The target is the PPC domain of AT-hook motif nuclear-localized protein 21 from Arabidopsis thaliana.

Target sequence: ANTLRAHILEVGSGCDVFECISTYARRRQRGICVLSGTGTVTNVSIRQPTAAGAVVTLRGTFEILSLSGSFLPPPAPPGATSLTIFLAGAQGQVVGGNVVGELMAAGPVMVMAASFTNVAYERLPLDEHEEHLQSGG

Starting minibinder: SRRPTADALLEQAREVPPSMLPELVVWALKVAIDEGNPRALRETLEVAARRIKSNIGWIHILLYLEWRGQEEAYRFFYRKFREWQRAQ

Modelled complex:
């Protein structure tokens, strides 16, 4: 059925949040829309939202303020898979952008996500389903 | 403040590169809902309706609105989505 399912995904400390969600999307053969996330991450590399698109590596541990994105299993349009994060910096300032490379959980990261099939793009029926994921961390 | 308000994020949604727009909109919507700021919520959706150019971007925002139980906002944005689709 072309149903939207909501999931709670738990990513353990030391695990790569990006890879966990990507693997989940591939294994389920479903589009995954990341709606929110909480927790802490470490040594994050991001492409900043400026026109220059510079990649910055943020050393240390940061609190997630916003986590969002989309993951589509093949076949998918270019740019269909992305993950964007906004973080509280050391002085509370906001920094963020598109995640480049891994997104390592510094403690447990909880991800709220919705899934759908490619056929469901034109219709958005919603069902809720809880599922917990834990990578080998 | 150190954490942005809904109005600050709305201002960013007017300028951010299109590749980041759907994600910034979702963040702006989150803050607008959390603050109880329906004006910022509606204005953010109006910016999104003008600037989003991909099915995935529209769907992402619609899913978020449904997740947050924003029925009126969802209906508004869904109507804009269908109008945009027909214009393609």
């Amino acid at each position: 059925a072309n149903t939207l399912r909501a999931h709670i995904l738990e990513v353990g400390s030391g695990c790569d949040v990006f890879e966990c969600i990507s693997t989940y999307a591939r294994r389920r053969q479903r589009g995954i829309c990341v709606l929110s996330g909480t927790g802490t991450v470490t040594n994050v590399s991001i492409r900043q939202p400026t026109a220059a698109g510079a990649v910055v590596t943020l050393r240390g541990t940061f609190e997630i303020l916003s986590l969002s994105g989309s993951f589509l299993p093949p076949p998918a349009p270019p740019g269909a898979t992305s993950l964007t994060i906004f973080l509280a910096g050391a002085q509370g300032q906001v920094v963020g952008g598109n995640v480049v490379g891994e997104l390592m959980a510094a403690g447990p990261v909880m991800v709220m996500a919705a899934s759908f099939t490619n056929v469901a793009y034109e219709r958005l029926p919603l069902d809720e389903h809880e599922e917990h994921l834990q990578s080998g961390g | 403040s150190r954490r942005p308000t809904a109005d600050a994020l709305l201002e960013q949604a007017r300028e951010v590169p299109p590749s980041m727009l759907p994600e910034l909109v979702v963040w702006a919507l989150k803050v607008a809902i959390d603050e109880g700021n329906p004006r910022a919520l509606r204005e953010t959706l109006e910016v999104a309706a003008r600037r989003i150019k991909s099915n995935i971007g529209w769907i992402h925002i619609l899913l978020y609105l449904e997740w947050r139980g924003q029925e009126e906002a969802y209906r508004f944005f869904y109507r804009k989505f269908r109008e945009w689709q027909r214009a393609q």

All structures, and all verdicts on whether binding rose, fell or held, were computed rather than measured.

The first candidate was V26W/L62F/E66Y. Binder V26 grazed target L35, L62 rested on target L124, and E66 had no lasting contact. Predicted affinity fell sharply, leaving the starting design as the incumbent. No reliable pose emerged, so crowding by the larger rings was only a possible explanation.

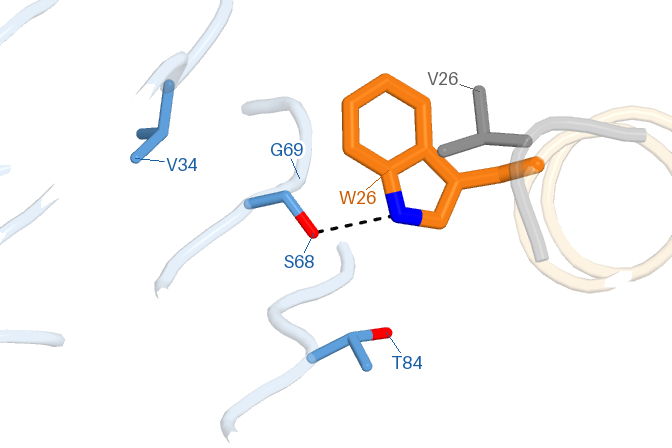
V26W near target V34, S68, G69 and T84, with the old binder overlaid on the new pose, the old side chain gray, the new one orange and target residues blue. Throughout, dashed lines are the polar contacts of just the one model drawn; the text follows the consensus of the predictions, so the two can differ.

In R2K/M20D/W27F, binder R2 had hydrogen-bonded to the backbone of target Q91, M20 had touched target P49, F86 and G97, and W27 had covered target L65, S66, F86 and V94. The candidate ranked about level and was not kept. In a shifted pose, F27 preserved the tryptophan's contacts, K2 lost the hydrogen bond, and D20 reached only P49. New contacts with target Y121 and E122 may have offset the losses.

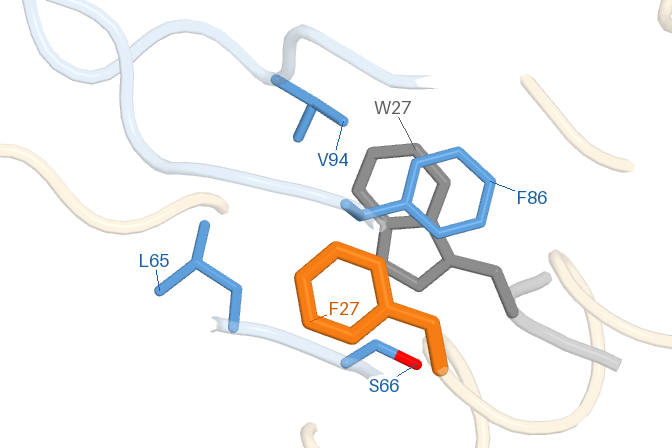
W27F beside target L65, S66, F86 and V94.

R2D/M20L/E66Y revisited the binder's contacts with target Q91 and F86, along with the unengaged E66. A large predicted loss followed, without a dependable pose. Sharing E66Y with the first candidate made that replacement a suspect, though an unproven one.

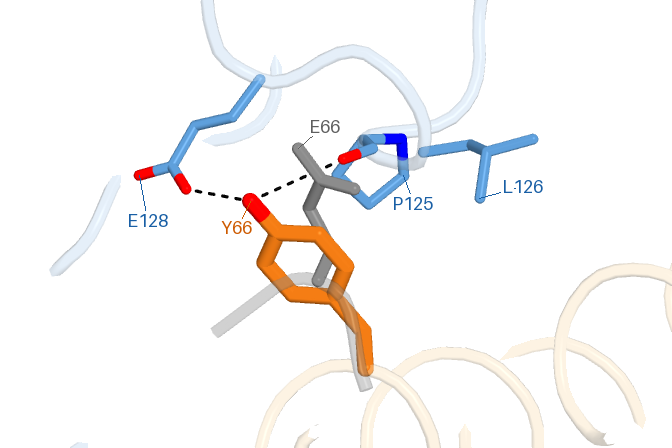
E66Y with target P125, L126 and E128.

W27F/E66Q/Q85L altered the ring lying on target F86 and two binder residues lacking steady contacts. It ranked worse and could not be placed with confidence. Since W27F had appeared in a level candidate, the other replacements or the combination seemed likelier causes.

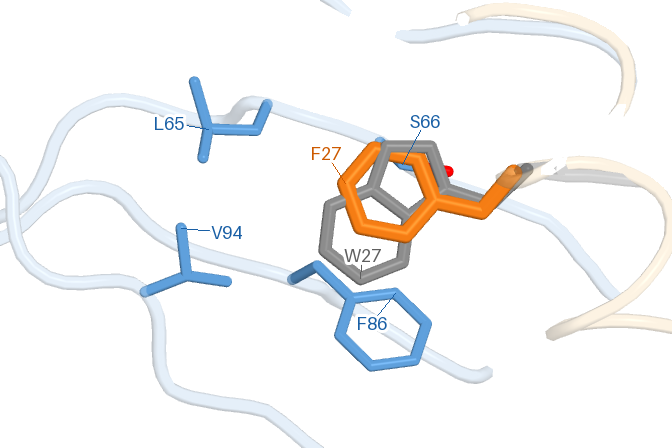
W27F against target L65, S66, F86 and V94.

Next came P4I/H60I/L63M. Binder P4 lay on target V94, and L63 on target L4, C33 and F116. Binder H60 met target C33, S68 and G69 and hydrogen-bonded to the V34 backbone. Predicted affinity dropped steeply. With the pose uncertain, no single replacement could be blamed.

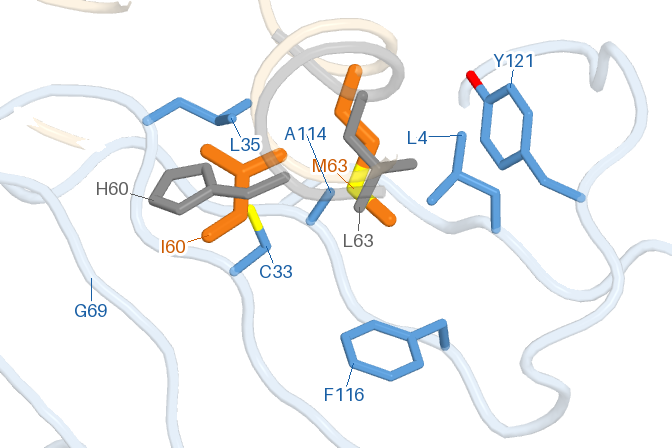
L63M and H60I among target L4, C33, L35, G69 and F116.

P18A/W27F/W67F changed a proline with no steady contact, the tryptophan over target F86, and another on target A6, L35 and M112. This brought a predicted gain and a new incumbent. As the pose shifted, F27 kept target L65, S66 and F86, while F67 met target L35, S36 and M112. Smaller rings may have settled better on these largely nonpolar patches, although P18A could also have contributed.

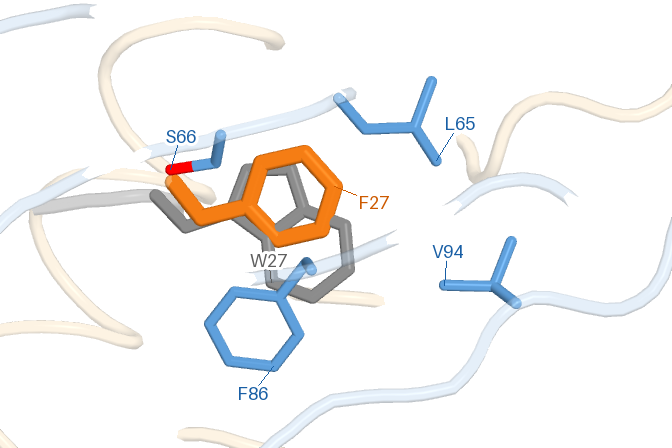
W27F alongside target L65, S66, F86 and V94.

H60M/Y64D/R82G replaced the histidine bonded to target V34, the tyrosine on target L35, and an arginine without a regular partner. The candidate ranked far worse than the incumbent. No trustworthy pose was found, but a charge beside nonpolar L35 would plausibly be costly, and glycine can weaken a helix.

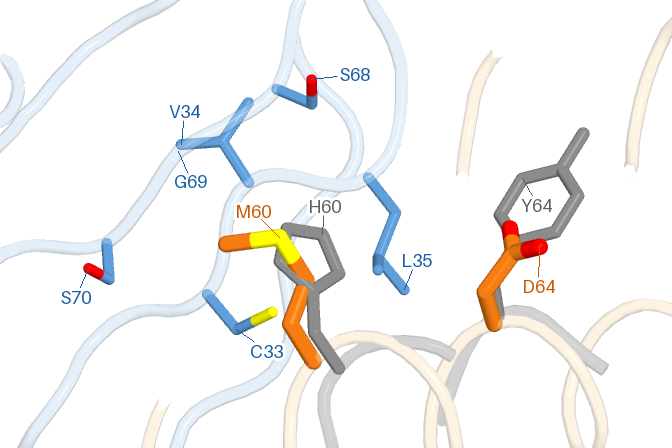
H60M and Y64D near target C33, V34, L35 and S68.

The single replacement E23G removed a helix 2 side chain that lay against target S68 and T84. Predicted affinity rose greatly, and this became the incumbent. G23 only brushed the target, but the pose moved and binder V26 reached S68, while binder I59 left target Y121. Removing glutamate probably relieved crowding or the cost of partly burying a charge.

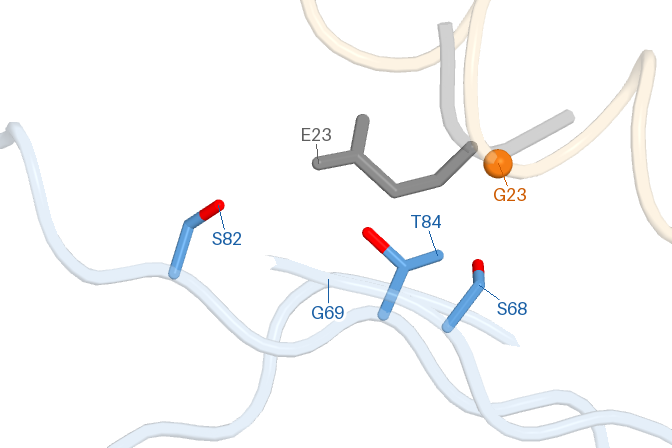
E23G with target S68, G69, S82 and T84.

F27I/Y64L/Q88V exchanged the ring on target L65, S66 and F86, the ring on target L35, and the binder's free terminal residue. The result was a heavy predicted loss, with no convincing pose. Branched side chains may have covered these patches less well than flat aromatic ones.

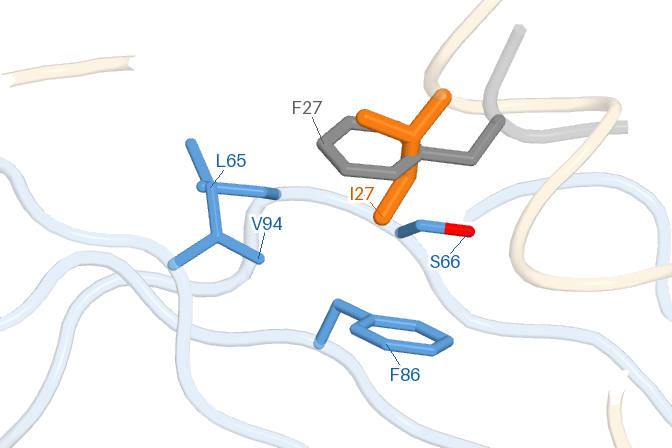
F27I beside target L65, S66, F86 and V94.

Before R2K/P17G/N55P, binder loop residue R2 skimmed target G92 and V94, P17 skimmed target P49, and N55 in helix 4 touched target L124. Ranking slightly better, the candidate took over as incumbent. K2 only grazed G92, and G17 and P55 held no steady contacts. Binder I59 regained target Y121, a possible source of the small benefit.

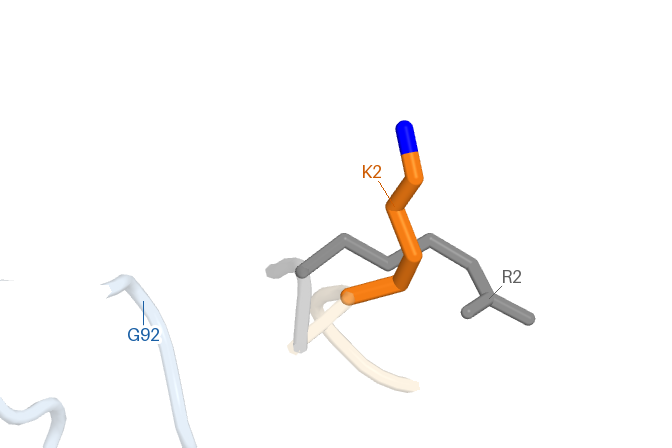
R2K next to target G92.

P22L/P38E replaced prolines in binder helices 2 and 3, neither in sustained contact with the target. Predicted affinity rose, and both replacements were carried forward. The new residues made no steady contacts either, and binder I59 lost target Y121, so contacts did not explain the gain. Removing proline may have stabilized the helices.

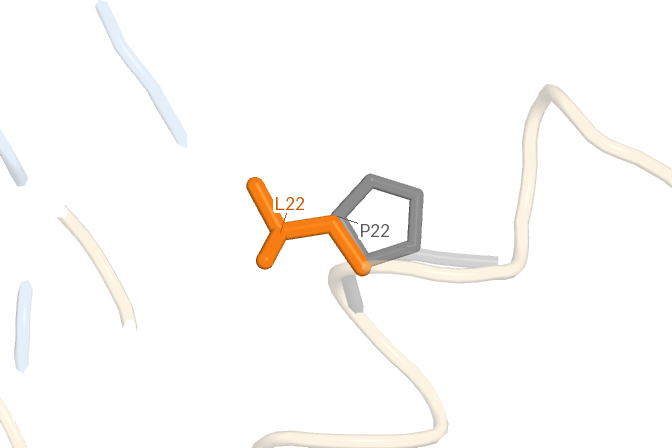
P22L, with no target residue near enough to draw.

M20Q/V26Y/F27D reworked helix 2, where M20 touched target P49, T84, F86 and G97, V26 touched target S68, and F27 covered target L65, S66 and F86. It ranked far worse, and its pose was unresolved. Polar groups probably suited the surface around F86 poorly, though the bulk of Y26 could also have mattered.

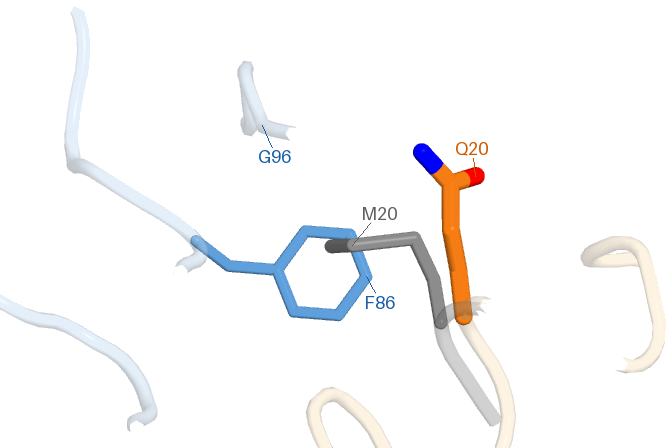
M20Q near target F86 and G96, with the old binder overlaid on the new pose.

In R3S/P55L/Q85W, binder R3 had formed a salt bridge with target E63 and leaned on L65, P55 had been unengaged, and Q85 had touched target Y121. Predicted affinity hardly moved, so the incumbent stayed. The salt bridge vanished and W85 made no stable contact, but L55 reached target V119 and binder K2 formed a backbone hydrogen bond with target Q91. Such gains perhaps balanced the losses.

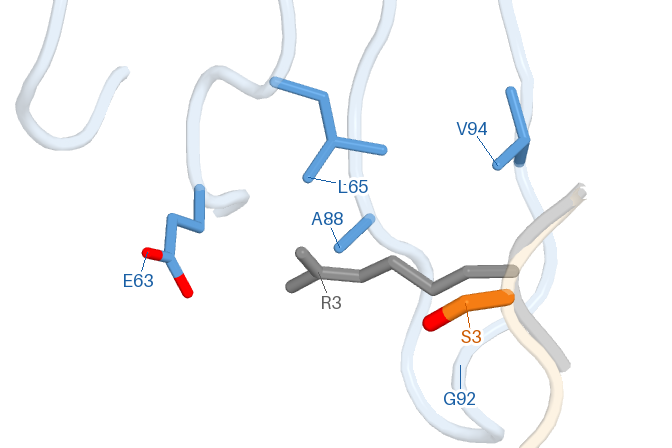
R3S with target E63, L65, G92 and V94.

H60I, now alone, replaced the histidine on target C33, S68 and G69 that also bonded to V34. The ranking was essentially unchanged, and the replacement was not adopted. I60 retained C33 and G69 without the hydrogen bond. That bond thus appeared dispensable here, suggesting that the earlier loss with P4I/H60I/L63M depended on the other replacements or the different background.

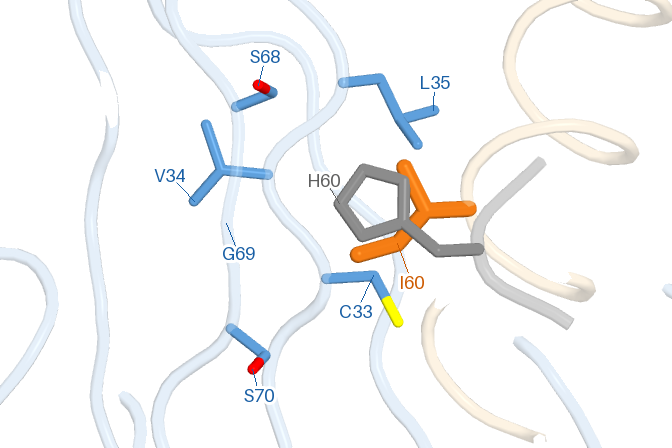
H60I among target C33, V34, S68 and G69.

Y78V/F81Y/R82G changed binder helix 5, where Y78 and R82 lightly touched target Y121 and F81 grazed target A120. With neither a clear predicted gain nor a loss, the incumbent remained. V78 and Y81 both settled against Y121, G82 made no steady contact, and binder S1 hydrogen-bonded to the backbone of target G92 and Q93. Extra contacts at these edges apparently counted for little.

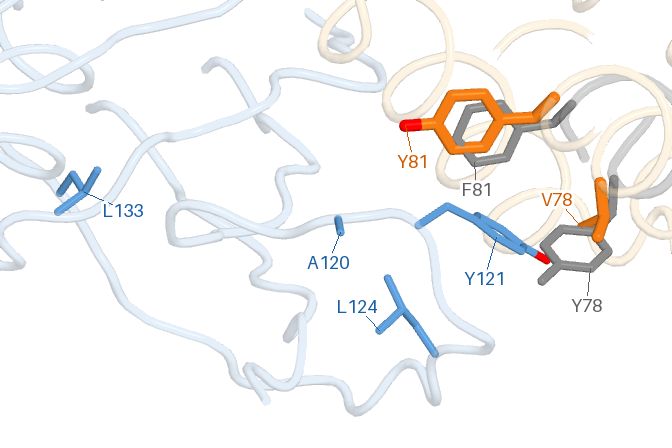
Y78V and F81Y near target A120, Y121, L124 and L133.

The best design overall combined P18A/W27F/W67F, E23G, R2K/P17G/N55P and P22L/P38E. It ranked far better than the start, and its interface was predicted with confidence.

Final sequence: SKRPTADALLEQAREVGASMLLGLVVFALKVAIDEGNERALRETLEVAARRIKSPIGWIHILLYLEFRGQEEAYRFFYRKFREWQRAQ

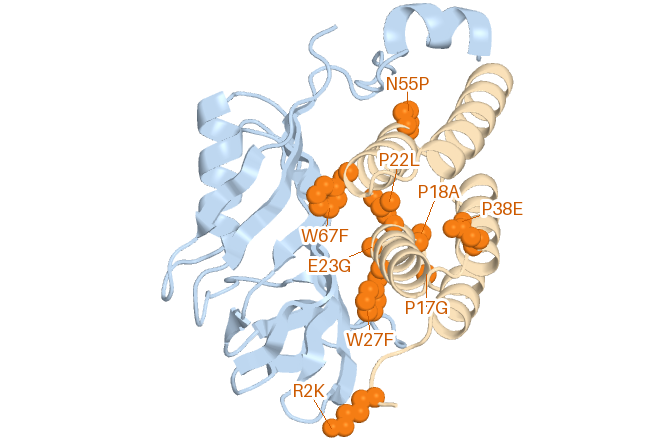
The final complex, with the target pale blue, the binder pale orange and side chains that differ from the start as orange spheres.

The predictions favored a binder that covered two largely nonpolar patches on the target's strands. From helix 2, binder M20, L24 and F27 gathered around target F86. From helix 4, binder L63, Y64 and F67 covered target C33, L35 and M112. Phenylalanine served well at binder positions 27 and 67, although neither replacement was tested alone, and position 60 accepted histidine or isoleucine. The clearest single preference was for glycine over glutamate at binder position 23, facing target S68 and T84. Replacing the helical prolines at 22 and 38 together was also favored, whereas the salt bridge from binder R3 to target E63 seemed exchangeable for other contacts.

The evidence on what to avoid came from combined replacements and was therefore less certain. The predictions disfavored candidates with a large ring at binder position 26, a nonaromatic residue at 27 or 64, or a replacement of E66.